Substitutions at a Minibinder Interface on a Rikenellaceae Peptidase

The most distinctive feature of this site is a phenylalanine in a target loop, a broad greasy ring with positively charged residues on several sides. The target is a peptidase from Rikenellaceae, and the binder is a 77-residue minibinder. All structures here are models, and every effect on binding is a computed estimate, not a laboratory measurement.

Target sequence: MSLRSRVAERADELLAYCKRNGYNSRVALFVDLSLHSGRRRFVVWSFEQQRPILCCPVSHGSGAQRSHVRSRYAEVSNEDGSHLSSIGRALVAERYEGSYGVAYRLDGLDETNSNLRSRCVVLHGWKYTTSFPIYPLATVGSWGCPVLSTPMMRRVDEILKNESNVVLLSFV

Starting binder sequence: QTLKEEMKEYRKLIKLILIFLEDPENAKDFLKDELGYDGSLEEFMKKLDKRFEKVEKRLDKNYDEYFDEFFDDDDFN

Predicted structure:
Amino acid sequence: MSLRSRVAERADELLAYCKRNGYNSRVALFVDLSLHSGRRRFVVWSFEQQRPILCCPVSHGSGAQRSHVRSRYAEVSNEDGSHLSSIGRALVAERYEGSYGVAYRLDGLDETNSNLRSRCVVLHGWKYTTSFPIYPLATVGSWGCPVLSTPMMRRVDEILKNESNVVLLSFV
Amino acid sequence: QTLKEEMKEYRKLIKLILIFLEDPENAKDFLKDELGYDGSLEEFMKKLDKRFEKVEKRLDKNYDEYFDEFFDDDDFN
């Protein structure tokens, strides 16, 4: 099943969730953590157009002791100190300027990712997270943050800075 | 054709950059043994980085064309 199909399957339910809870019903973000890190697996989805409007690779938490270790497939955890990504719905919260440029804090909306904020898991950019697929090469993992390339984070920021209460769904 | 060539160079450059970031000592030995390069690893990395940024900028400038090429289900399989 393609990335687009896997995202599309989840998009209608997420839209309903967003409407019920007063979250953004124009756009959402998706991360398919079941895919190899060198593939496109981050999607900006337009609910209005019912299609992806941006797709790119994204780094996941590698679980490694040091940062920037290449990692092919994600393992997931909500545990502080695991250095792993979490599955679930997250609110894309306040925008700020961090060490790697613009970033967005993430608030977990499910039990599976309730610790995102206290773990300081944020959406941000990094120079060598690639903008384009590099499969079969793996991207560099993070310590749990979803990390985009610098150009892709710029594109995503242009969308997000004009929206409110966007939800990011990370799934397997 | 041009996008294909740019993507091939892109993947080659990022592969070298990531390998060198991961293991600088092995990178230094590789440069000397395989490429005959005796200069500074730091200077070589700066050159790789500059080339990577140039290629990425060209690909990003044409993102809509590249995205459309990979938009349908065949591009995700």
């Amino acid at each position: 099943m393609s990335l687009r199909s896997r995202v599309a399957e989840r998009a209608d339910e997420l839209l309903a969730y967003c409407k019920r809870n007063g979250y953004n019903s124009r756009v959402a973000l998706f991360v398919d953590l079941s895919l190899h890190s060198g593939r496109r697996r981050f999607v900006v989805w337009s609910f209005e157009q019912q299609r992806p409007i941006l797709c790119c690779p994204v780094s996941h938490g590698s679980g490694a002791q040091r940062s920037h270790v290449r990692s092919r497939y994600a393992e997931v955890s909500n545990e502080d100190g695991s250095h792993l990504s979490s599955i679930g719905r997250a609110l894309v919260a306040e925008r700020y300027e961090g060490s790697y440029g613009v970033a967005y804090r993430l608030d977990g909306l499910d039990e599976t990712n309730s610790n995102l904020r206290s773990r300081c898991v944020v959406l941000h950019g990094w120079k060598y997270t690639t903008s384009f697929p590099i499969y079969p090469l793996a991207t560099v993992g993070s310590w749990g943050c979803p990390v985009l390339s610098t150009p892709m984070m710029r594109r995503v920021d242009e969308i997000l800075k004009n929206e409110s209460n966007v939800v990011l769904l990370s799934f397997v | 054709q041009t996008l294909k060539e740019e993507m091939k160079e892109y993947r080659k450059l990022i592969k070298l950059i990531l390998i060198f970031l991961e293991d600088p000592e092995n990178a230094k030995d590789f440069l000397k043994d395989e490429l005959g390069y005796d200069g500074s690893l730091e200077e070589f990395m700066k050159k790789l980085d500059k080339r990577f940024e140039k290629v990425e900028k060209r690909l990003d400038k044409n993102y809509d064309e590249y995205f459309d090429e990979f938009f349908d289900d065949d591009d995700f399989n």

The loop phenylalanine is target F132. In the starting model, binder residues M7 and Y10 on helix 1, L59 and Y63 on helix 3, and Y66 in the following loop all pack on it. Helix 1 also runs past target Y128, I134 and R70, helix 3 past K127 and R155, and helix 4 along the strand P52 to C55 and the loop residue R40. Each mutant below is built on the running best, which at the outset is the starting design.

1. The first mutant is F70Y/F71Y, on helix 4. F70 packs on target R40 and bonds to it through its own backbone; F71 packs on R4 and P52. The double substitution is predicted to diminish binding greatly, and the starting design remains the running best. Y70 keeps the backbone hydrogen bond but loses the packing on R40, while Y71 keeps its contacts and adds C55. Contacts to Y128 and I134 from helices 1 and 3 also disappear. The added hydroxyls make both rings more polar, which may cost something, but the local changes don't explain so large a loss.

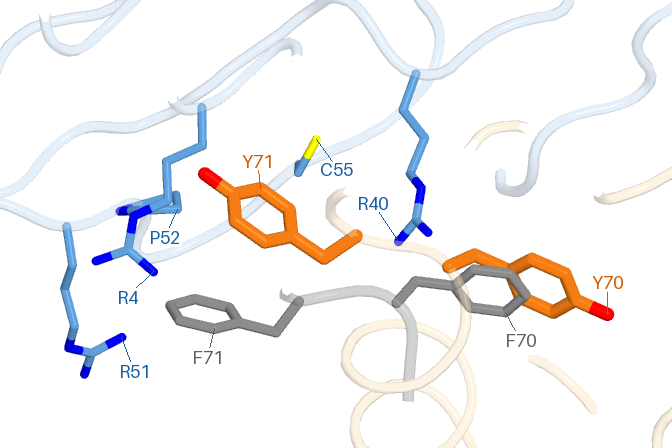
Close-up of F71Y and F70Y with target residues R4, R40, R51, P52 and C55; the old side chains are gray, the new ones orange and the target blue. Throughout, dashed lines are the polar contacts of just the one model drawn; the text counts only contacts that most of the models share.

2. The next mutant, Y10L/I19Y/F52W/D60W, spans helices 1 and 3. Y10 packs on T130, F132 and I134 and its side chain bonds to the backbone of S131; I19 only grazes R70; F52 packs on Y128; D60 forms a salt bridge with R155. A large predicted loss follows, and the running best stands. The model finds no reliable placement for this mutant, so there are no new contacts to read. One plausible contributor is Y10L, since leucine has no hydroxyl to bond with the S131 backbone.

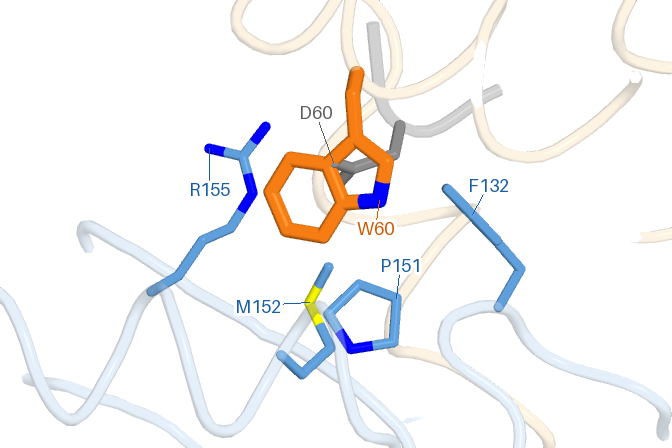
Close-up of D60W, laid onto the earlier design's pose, with target residues F132, P151, M152 and R155.

3. I14R/L18F/D49N/F71H touches three helices. I14 packs on Y128 and T130, L18 on R70, and F71 on R4 and P52, while D49 forms a salt bridge with K127 and a hydrogen bond to Y128. The mutant is expected to be a far weaker binder than the running best, which is kept. R14 bonds to the backbone of Y128, and F18 spreads over R70, I134, L137, T139 and V140. N49 and H71, however, make only marginal contact. Neutral asparagine cannot replace the charge pairing with K127, a likely part of the loss.

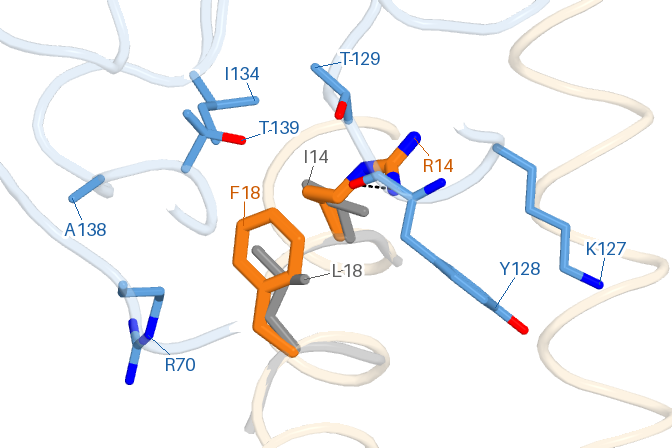
Close-up of L18F and I14R with target residues R70, K127, Y128, T129, I134, A138 and T139.

4. I19L/F67Y/F70R/F76Y works mainly around helix 4. F67 packs on the P52 to C55 strand, F70 meets R40 as before, and I19 and F76 have only slight contacts, F76 with S2, L3 and R40. Predicted binding is much weaker, and the substitutions are not carried forward. No dependable pose emerges. F70R places a positive charge where the old ring met positively charged R40, so repulsion is a reasonable suspicion.

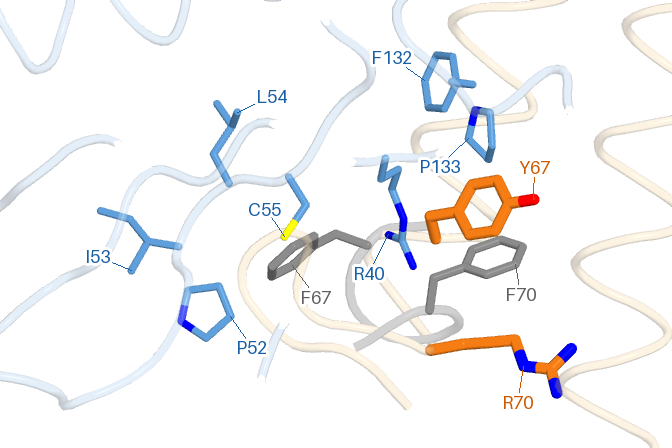
Close-up of F67Y and F70R, laid onto the earlier design's pose, with target residues R40, P52, I53, L54, C55, F132 and P133.

5. In L18F/F52R/F70Y/D73H, the old L18 packs on R70, F52 on Y128 and F70 on R40, while D73 has no steady target contact. The combination is predicted to diminish binding, and the running best is retained. F18 gains T139 and V140, yet R52 has only faint contact with K127 and Y128, and Y70 again keeps just its backbone bond to R40. At position 52, exchanging a ring for a positive charge beside K127 probably hurts.

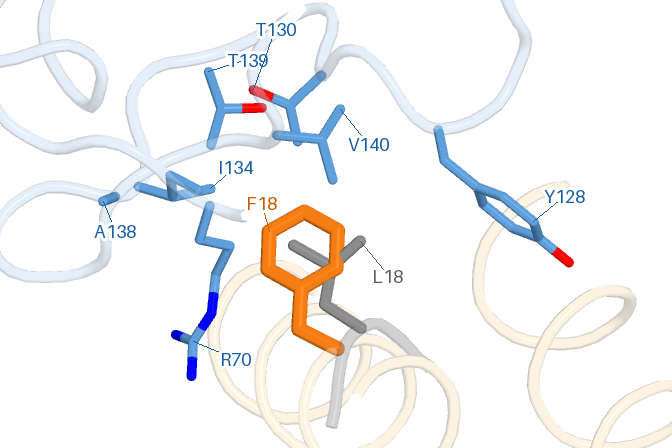
Close-up of L18F with target residues R70, Y128, T130, I134, A138, T139 and V140.

6. K15N/F67Y pairs a helix 1 substitution with one on helix 4. K15 packs on L137, and F67 covers P52, I53, L54 and C55. Predicted binding is essentially level with the running best, which is not replaced. N15 still reaches L137 and adds a hydrogen bond to R70. Y67 retains L54 and C55, gives up P52 and I53, and gains a bond from its own backbone to R40. The new polar contacts may roughly offset the lost packing.

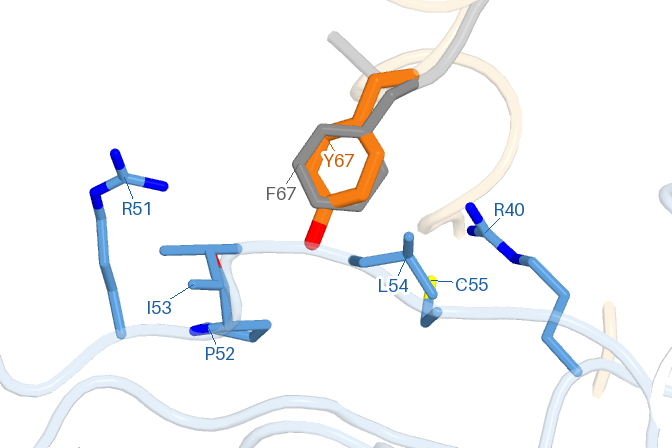
Close-up of F67Y with target residues R40, R51, P52, I53, L54 and C55.

7. I17M/D49E/E56R/F67Q changes four contact residues. I17 packs on Y128, D49 pairs with K127, E56 bonds to S131 and packs on P151, and F67 lies on the strand. This mutant is expected to be a much weaker binder, leaving the running best unchanged. Its placement on the target is unreliable, so contacts cannot be compared. The polar, non-aromatic glutamine at 67 is a poor match for P52, I53 and L54, though the other three substitutions may contribute.

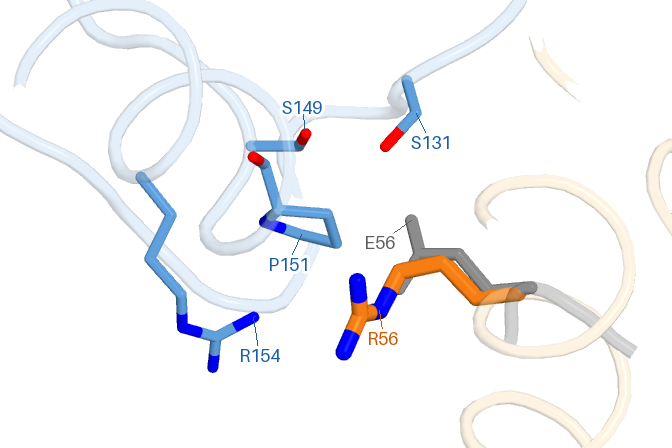
Close-up of E56R, laid onto the earlier design's pose, with target residues S131, S149, P151 and R154.

8. Y63L/D73N is a smaller set. Y63 packs on F132, M152 and R155, and its side chain bonds to the backbone of C55; D73 has no steady contact. A large predicted loss results, and neither substitution is kept. The binder shifts in its pose, L63 has no steady contact, and N73 gains none. L18 leaves R70, and E56 leaves P151. Leucine lacks both the ring and the hydroxyl of tyrosine, which would fit the loss of this anchor.

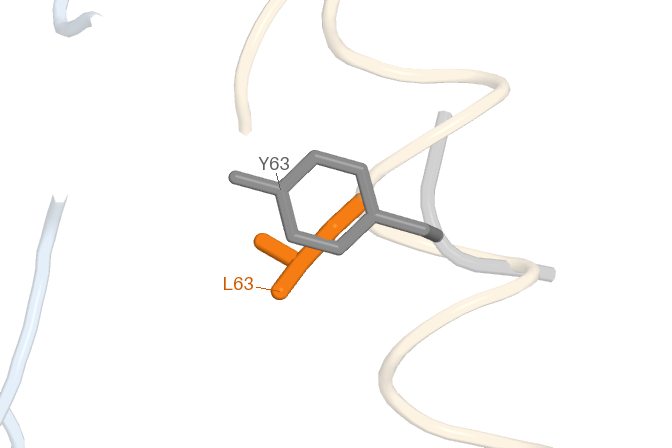
Close-up of Y63L, with the old binder laid onto the new pose; no target residue is close enough to be drawn.

9. M7V/Y10V/E56L/Y63Q alters four residues around the loop. M7 packs on F132, as do Y10 and Y63, which also bond to the backbones of S131 and C55; E56 bonds to S131. Compared with the running best, which stays, predicted binding is far weaker. The model gives no trustworthy arrangement. Two aromatic rings are removed from F132 at once, a likely reason, though the effects cannot be separated.

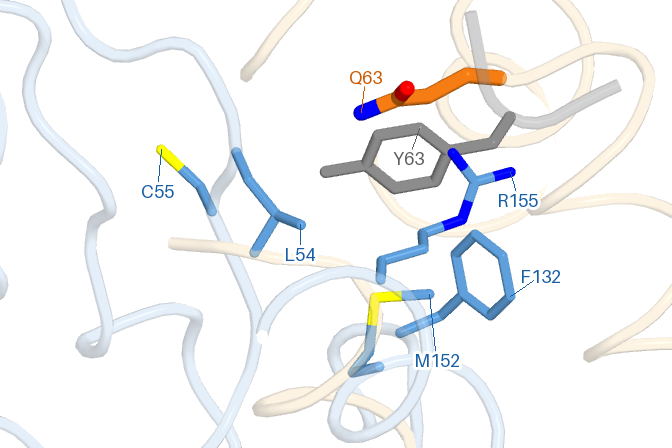
Close-up of Y63Q, laid onto the earlier design's pose, with target residues L54, C55, F132, M152 and R155.

10. I17L/F67T joins a mild change on helix 1, where I17 packs on Y128, to a sharper one on helix 4, where F67 packs on P52 through C55. The pair is predicted to diminish binding severely, so the running best is untouched. Again no credible pose is available. Threonine is smaller, more polar and not aromatic, so lost coverage of the strand is the likelier problem, though I17L is not excluded.

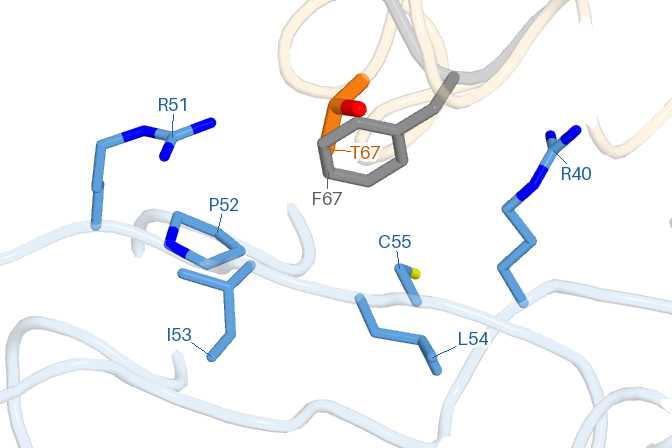
Close-up of F67T with target residues R40, R51, P52, I53, L54 and C55.

11. D73L/N77S lies in the C-terminal loop. D73 makes no steady contact, and N77 merely brushes S2. Even so, the predicted loss is large, and the running best remains. L73 gains only a faint contact with R40, and S77 has none. Far away on helix 1, Y10 loses T130, R11 loses I134 and I14 loses Y128. These contacts show a disturbed interface but not how the loop substitutions cause it.

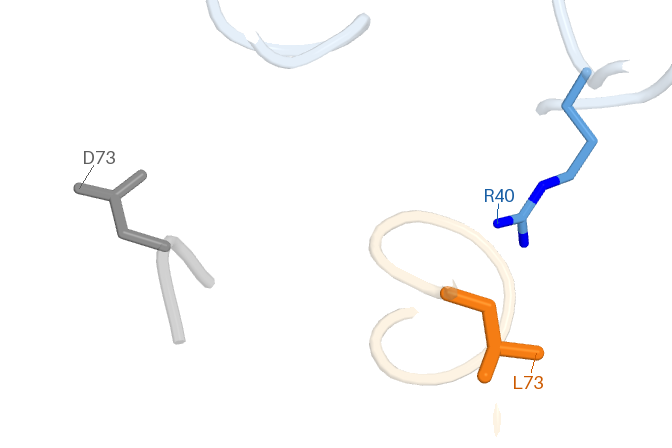
Close-up of D73L, with the old binder laid onto the new pose, and target residue R40.

12. L21F/Y63V/F71H/D73T again mixes helices 1, 3 and 4 with the loop. L21 packs on W126 and Y128, Y63 on F132, M152 and R155, and F71 on R4 and P52; D73 is free of steady contact. Predicted binding is much weaker than for the running best, which is kept. No confident interface can be described. Valine at 63 loses both the ring and the hydroxyl that reaches the C55 backbone, a probable contributor.

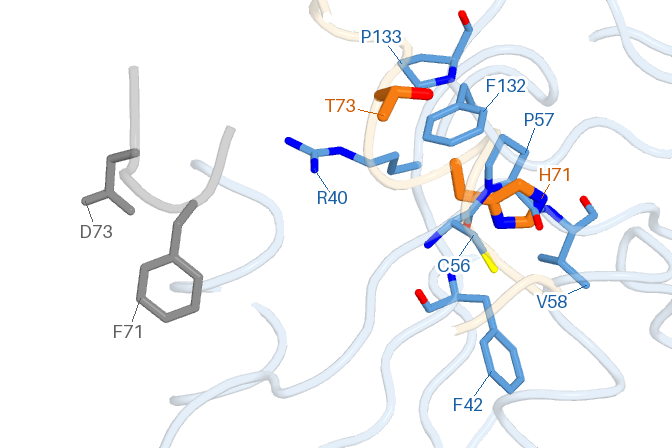
Close-up of F71H and D73T, laid onto the earlier design's pose, with target residues R40, F42, C56, P57, V58, F132 and P133.

13. R11W/K15I/L21V/D49W makes the helix 1 edge more hydrophobic. R11 packs on I134, K15 on L137, and L21 on W126 and Y128; D49 pairs with K127. The mutant is expected to bind far more weakly, and nothing is carried forward. W11 and I15 keep their old neighbors, V21 keeps only Y128, and W49 packs on K127 and Y128. Contacts from I14 to Y128 and L18 to R70 vanish. Tryptophan cannot supply the negative charge that faced K127, which probably matters.

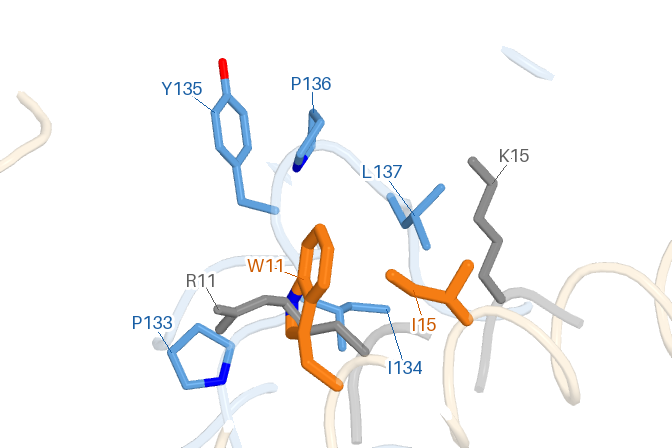
Close-up of R11W and K15I with target residues P133, I134, Y135, P136 and L137.

14. I17M/L41Y changes one contact residue and one remote residue. I17 packs on Y128; L41, on helix 3, has no steady target contact. There is a predicted loss, plain rather than large, and the running best stands. M17 still packs on Y128 and Y41 remains without steady contact, but I14 and F52 both leave Y128. Weaker packing around that ring fits the result, though which substitution causes it is unclear.

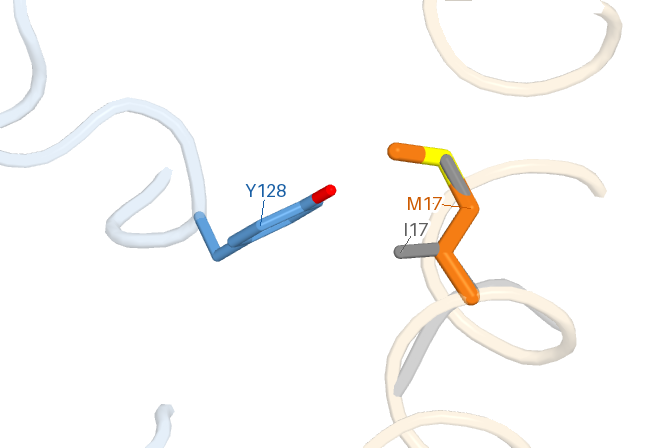
Close-up of I17M with target residue Y128.

15. Y10F/L59H/F67H/F71S affects the loop and the strand together. Y10 and L59 pack on F132, with Y10 also bonding to the S131 backbone; F67 covers P52 to C55, and F71 packs on R4 and P52. Binding is predicted to fall sharply, and the running best is preserved. The pose is too uncertain for a contact comparison. Three hydrophobic side chains become polar on largely greasy ground, a likely source of trouble, while F10 also lacks the old hydroxyl.

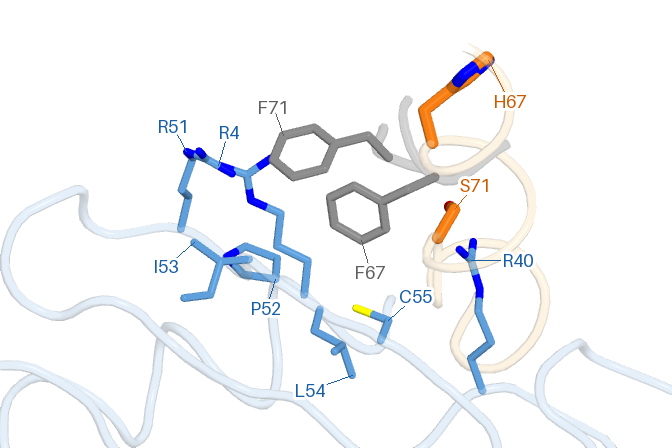
Close-up of F67H and F71S, laid onto the earlier design's pose, with target residues R4, R40, R51, P52, I53, L54 and C55.

16. E6L/L18Q/D60F/D73N involves two residues without steady contact, E6 and D73, and two at the interface: L18 packs on R70, and D60 forms a salt bridge with R155. This mutant is predicted to boost binding, and all four substitutions enter the new running best. F60 packs on S131, F132, P151, M152 and R155. Q18 bonds to the backbone of A138 and packs on V140. L6 stays out of contact, and N73 barely reaches R40. The broad hydrophobic contact of F60 may outweigh the lost charge pair, but the gain belongs to the set.

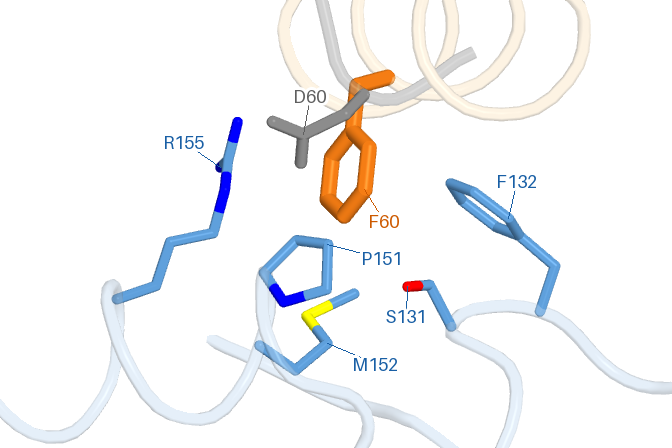
Close-up of D60F with target residues S131, F132, P151, M152 and R155.

17. M7L/F71L starts from that new running best, in which M7 packs on F132 and P133, and F71 packs on L3, R4, P52 and C55 with a backbone bond to R40. A further predicted gain makes this mutant the running best, with both substitutions kept. L71 retains the backbone bond and its packing on P52 and C55, but leaves L3 and R4. L7 has only light contact with F132 and P133, while F70 packs on R40. Fewer contacts do not explain stronger predicted binding, so the cause remains open.

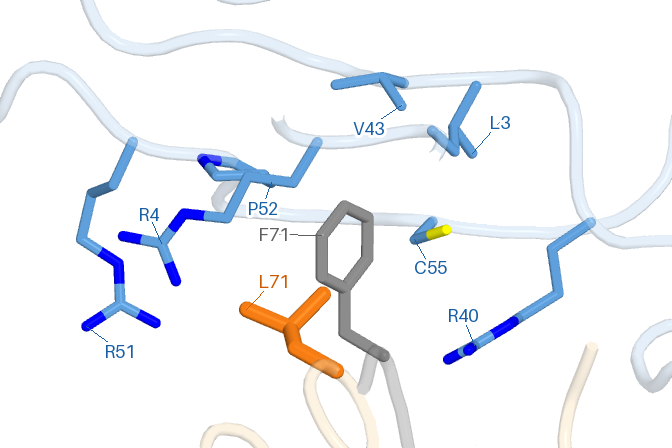
Close-up of F71L with target residues L3, R4, R40, V43, R51, P52 and C55.

18. K15F/E56M/F70M/F76W builds on the improved design. K15 packs on L137; E56 bonds to S131 and packs on S131 and F132; F70 and F76 each bond to R40 through the backbone and pack on it, with F70 also on F132 and F76 on P133. Predicted binding is weaker, and the running best is kept. F15 holds L137, M56 moves to P151, M70 keeps its backbone bond and F132, and W76 barely meets R40. Y63 also loses its bond to the C55 backbone. Uncharged methionine at 56 no longer bonds to S131, one plausible part of the loss.

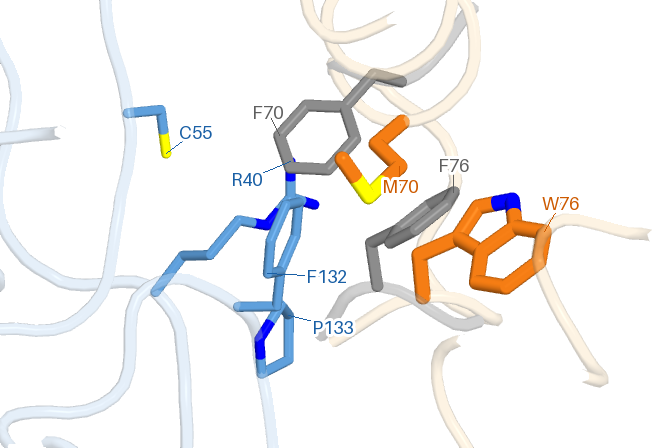
Close-up of F76W and F70M with target residues R40, C55, F132 and P133.

The overall best is therefore mutant 17, which differs from the starting design by E6L/M7L/L18Q/D60F/F71L/D73N.

Final binder sequence: QTLKELLKEYRKLIKLIQIFLEDPENAKDFLKDELGYDGSLEEFMKKLDKRFEKVEKRLFKNYDEYFDEFLDNDDFN

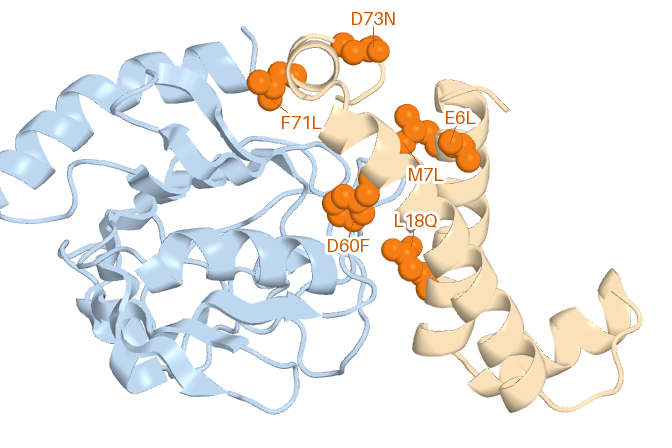
The whole final complex, with the target pale blue, the binder pale orange and the side chains that differ from the start as orange spheres.

What this target wants, as far as the predictions favor anything, is an aromatic and hydrophobic center with well-placed charges around it. Around target F132, they favor tyrosine at binder positions 10 and 63, where each ring is joined by a hydroxyl that bonds to the target backbone. Every replacement tried at either position accompanies a large predicted loss, though always with other substitutions. Position 60 accepts phenylalanine within an improved set, while tryptophan there appears only in a mutant that fails to settle.

Along target P52 to C55, position 67 favors an aromatic ring: tyrosine is tolerated in one pair, whereas glutamine, threonine and histidine occur only in much weaker mutants. Position 71 can be leucine; the polar replacements tried there all accompany losses. Phenylalanine at 70 is also best left alone on present evidence, near R40.

At the charged edge, the predictions favor aspartate at 49 facing K127, and glutamate at 56 bonding to S131. Even glutamate at 49 appears in a failed set, so charge alone may not suffice. In the final model, E22 pairs with R70, E53 with K127, D64 with R155 and D68 with R51; these four were never varied, so their importance is untested. Position 52 favors phenylalanine against Y128.

The main things to avoid are new positive charges near K127 or R40, polar side chains on the P52 to C55 strand, and loss of the tyrosines around F132. The C-terminal loop also deserves caution, since D73L/N77S is predicted to be costly for reasons its contacts leave unclear.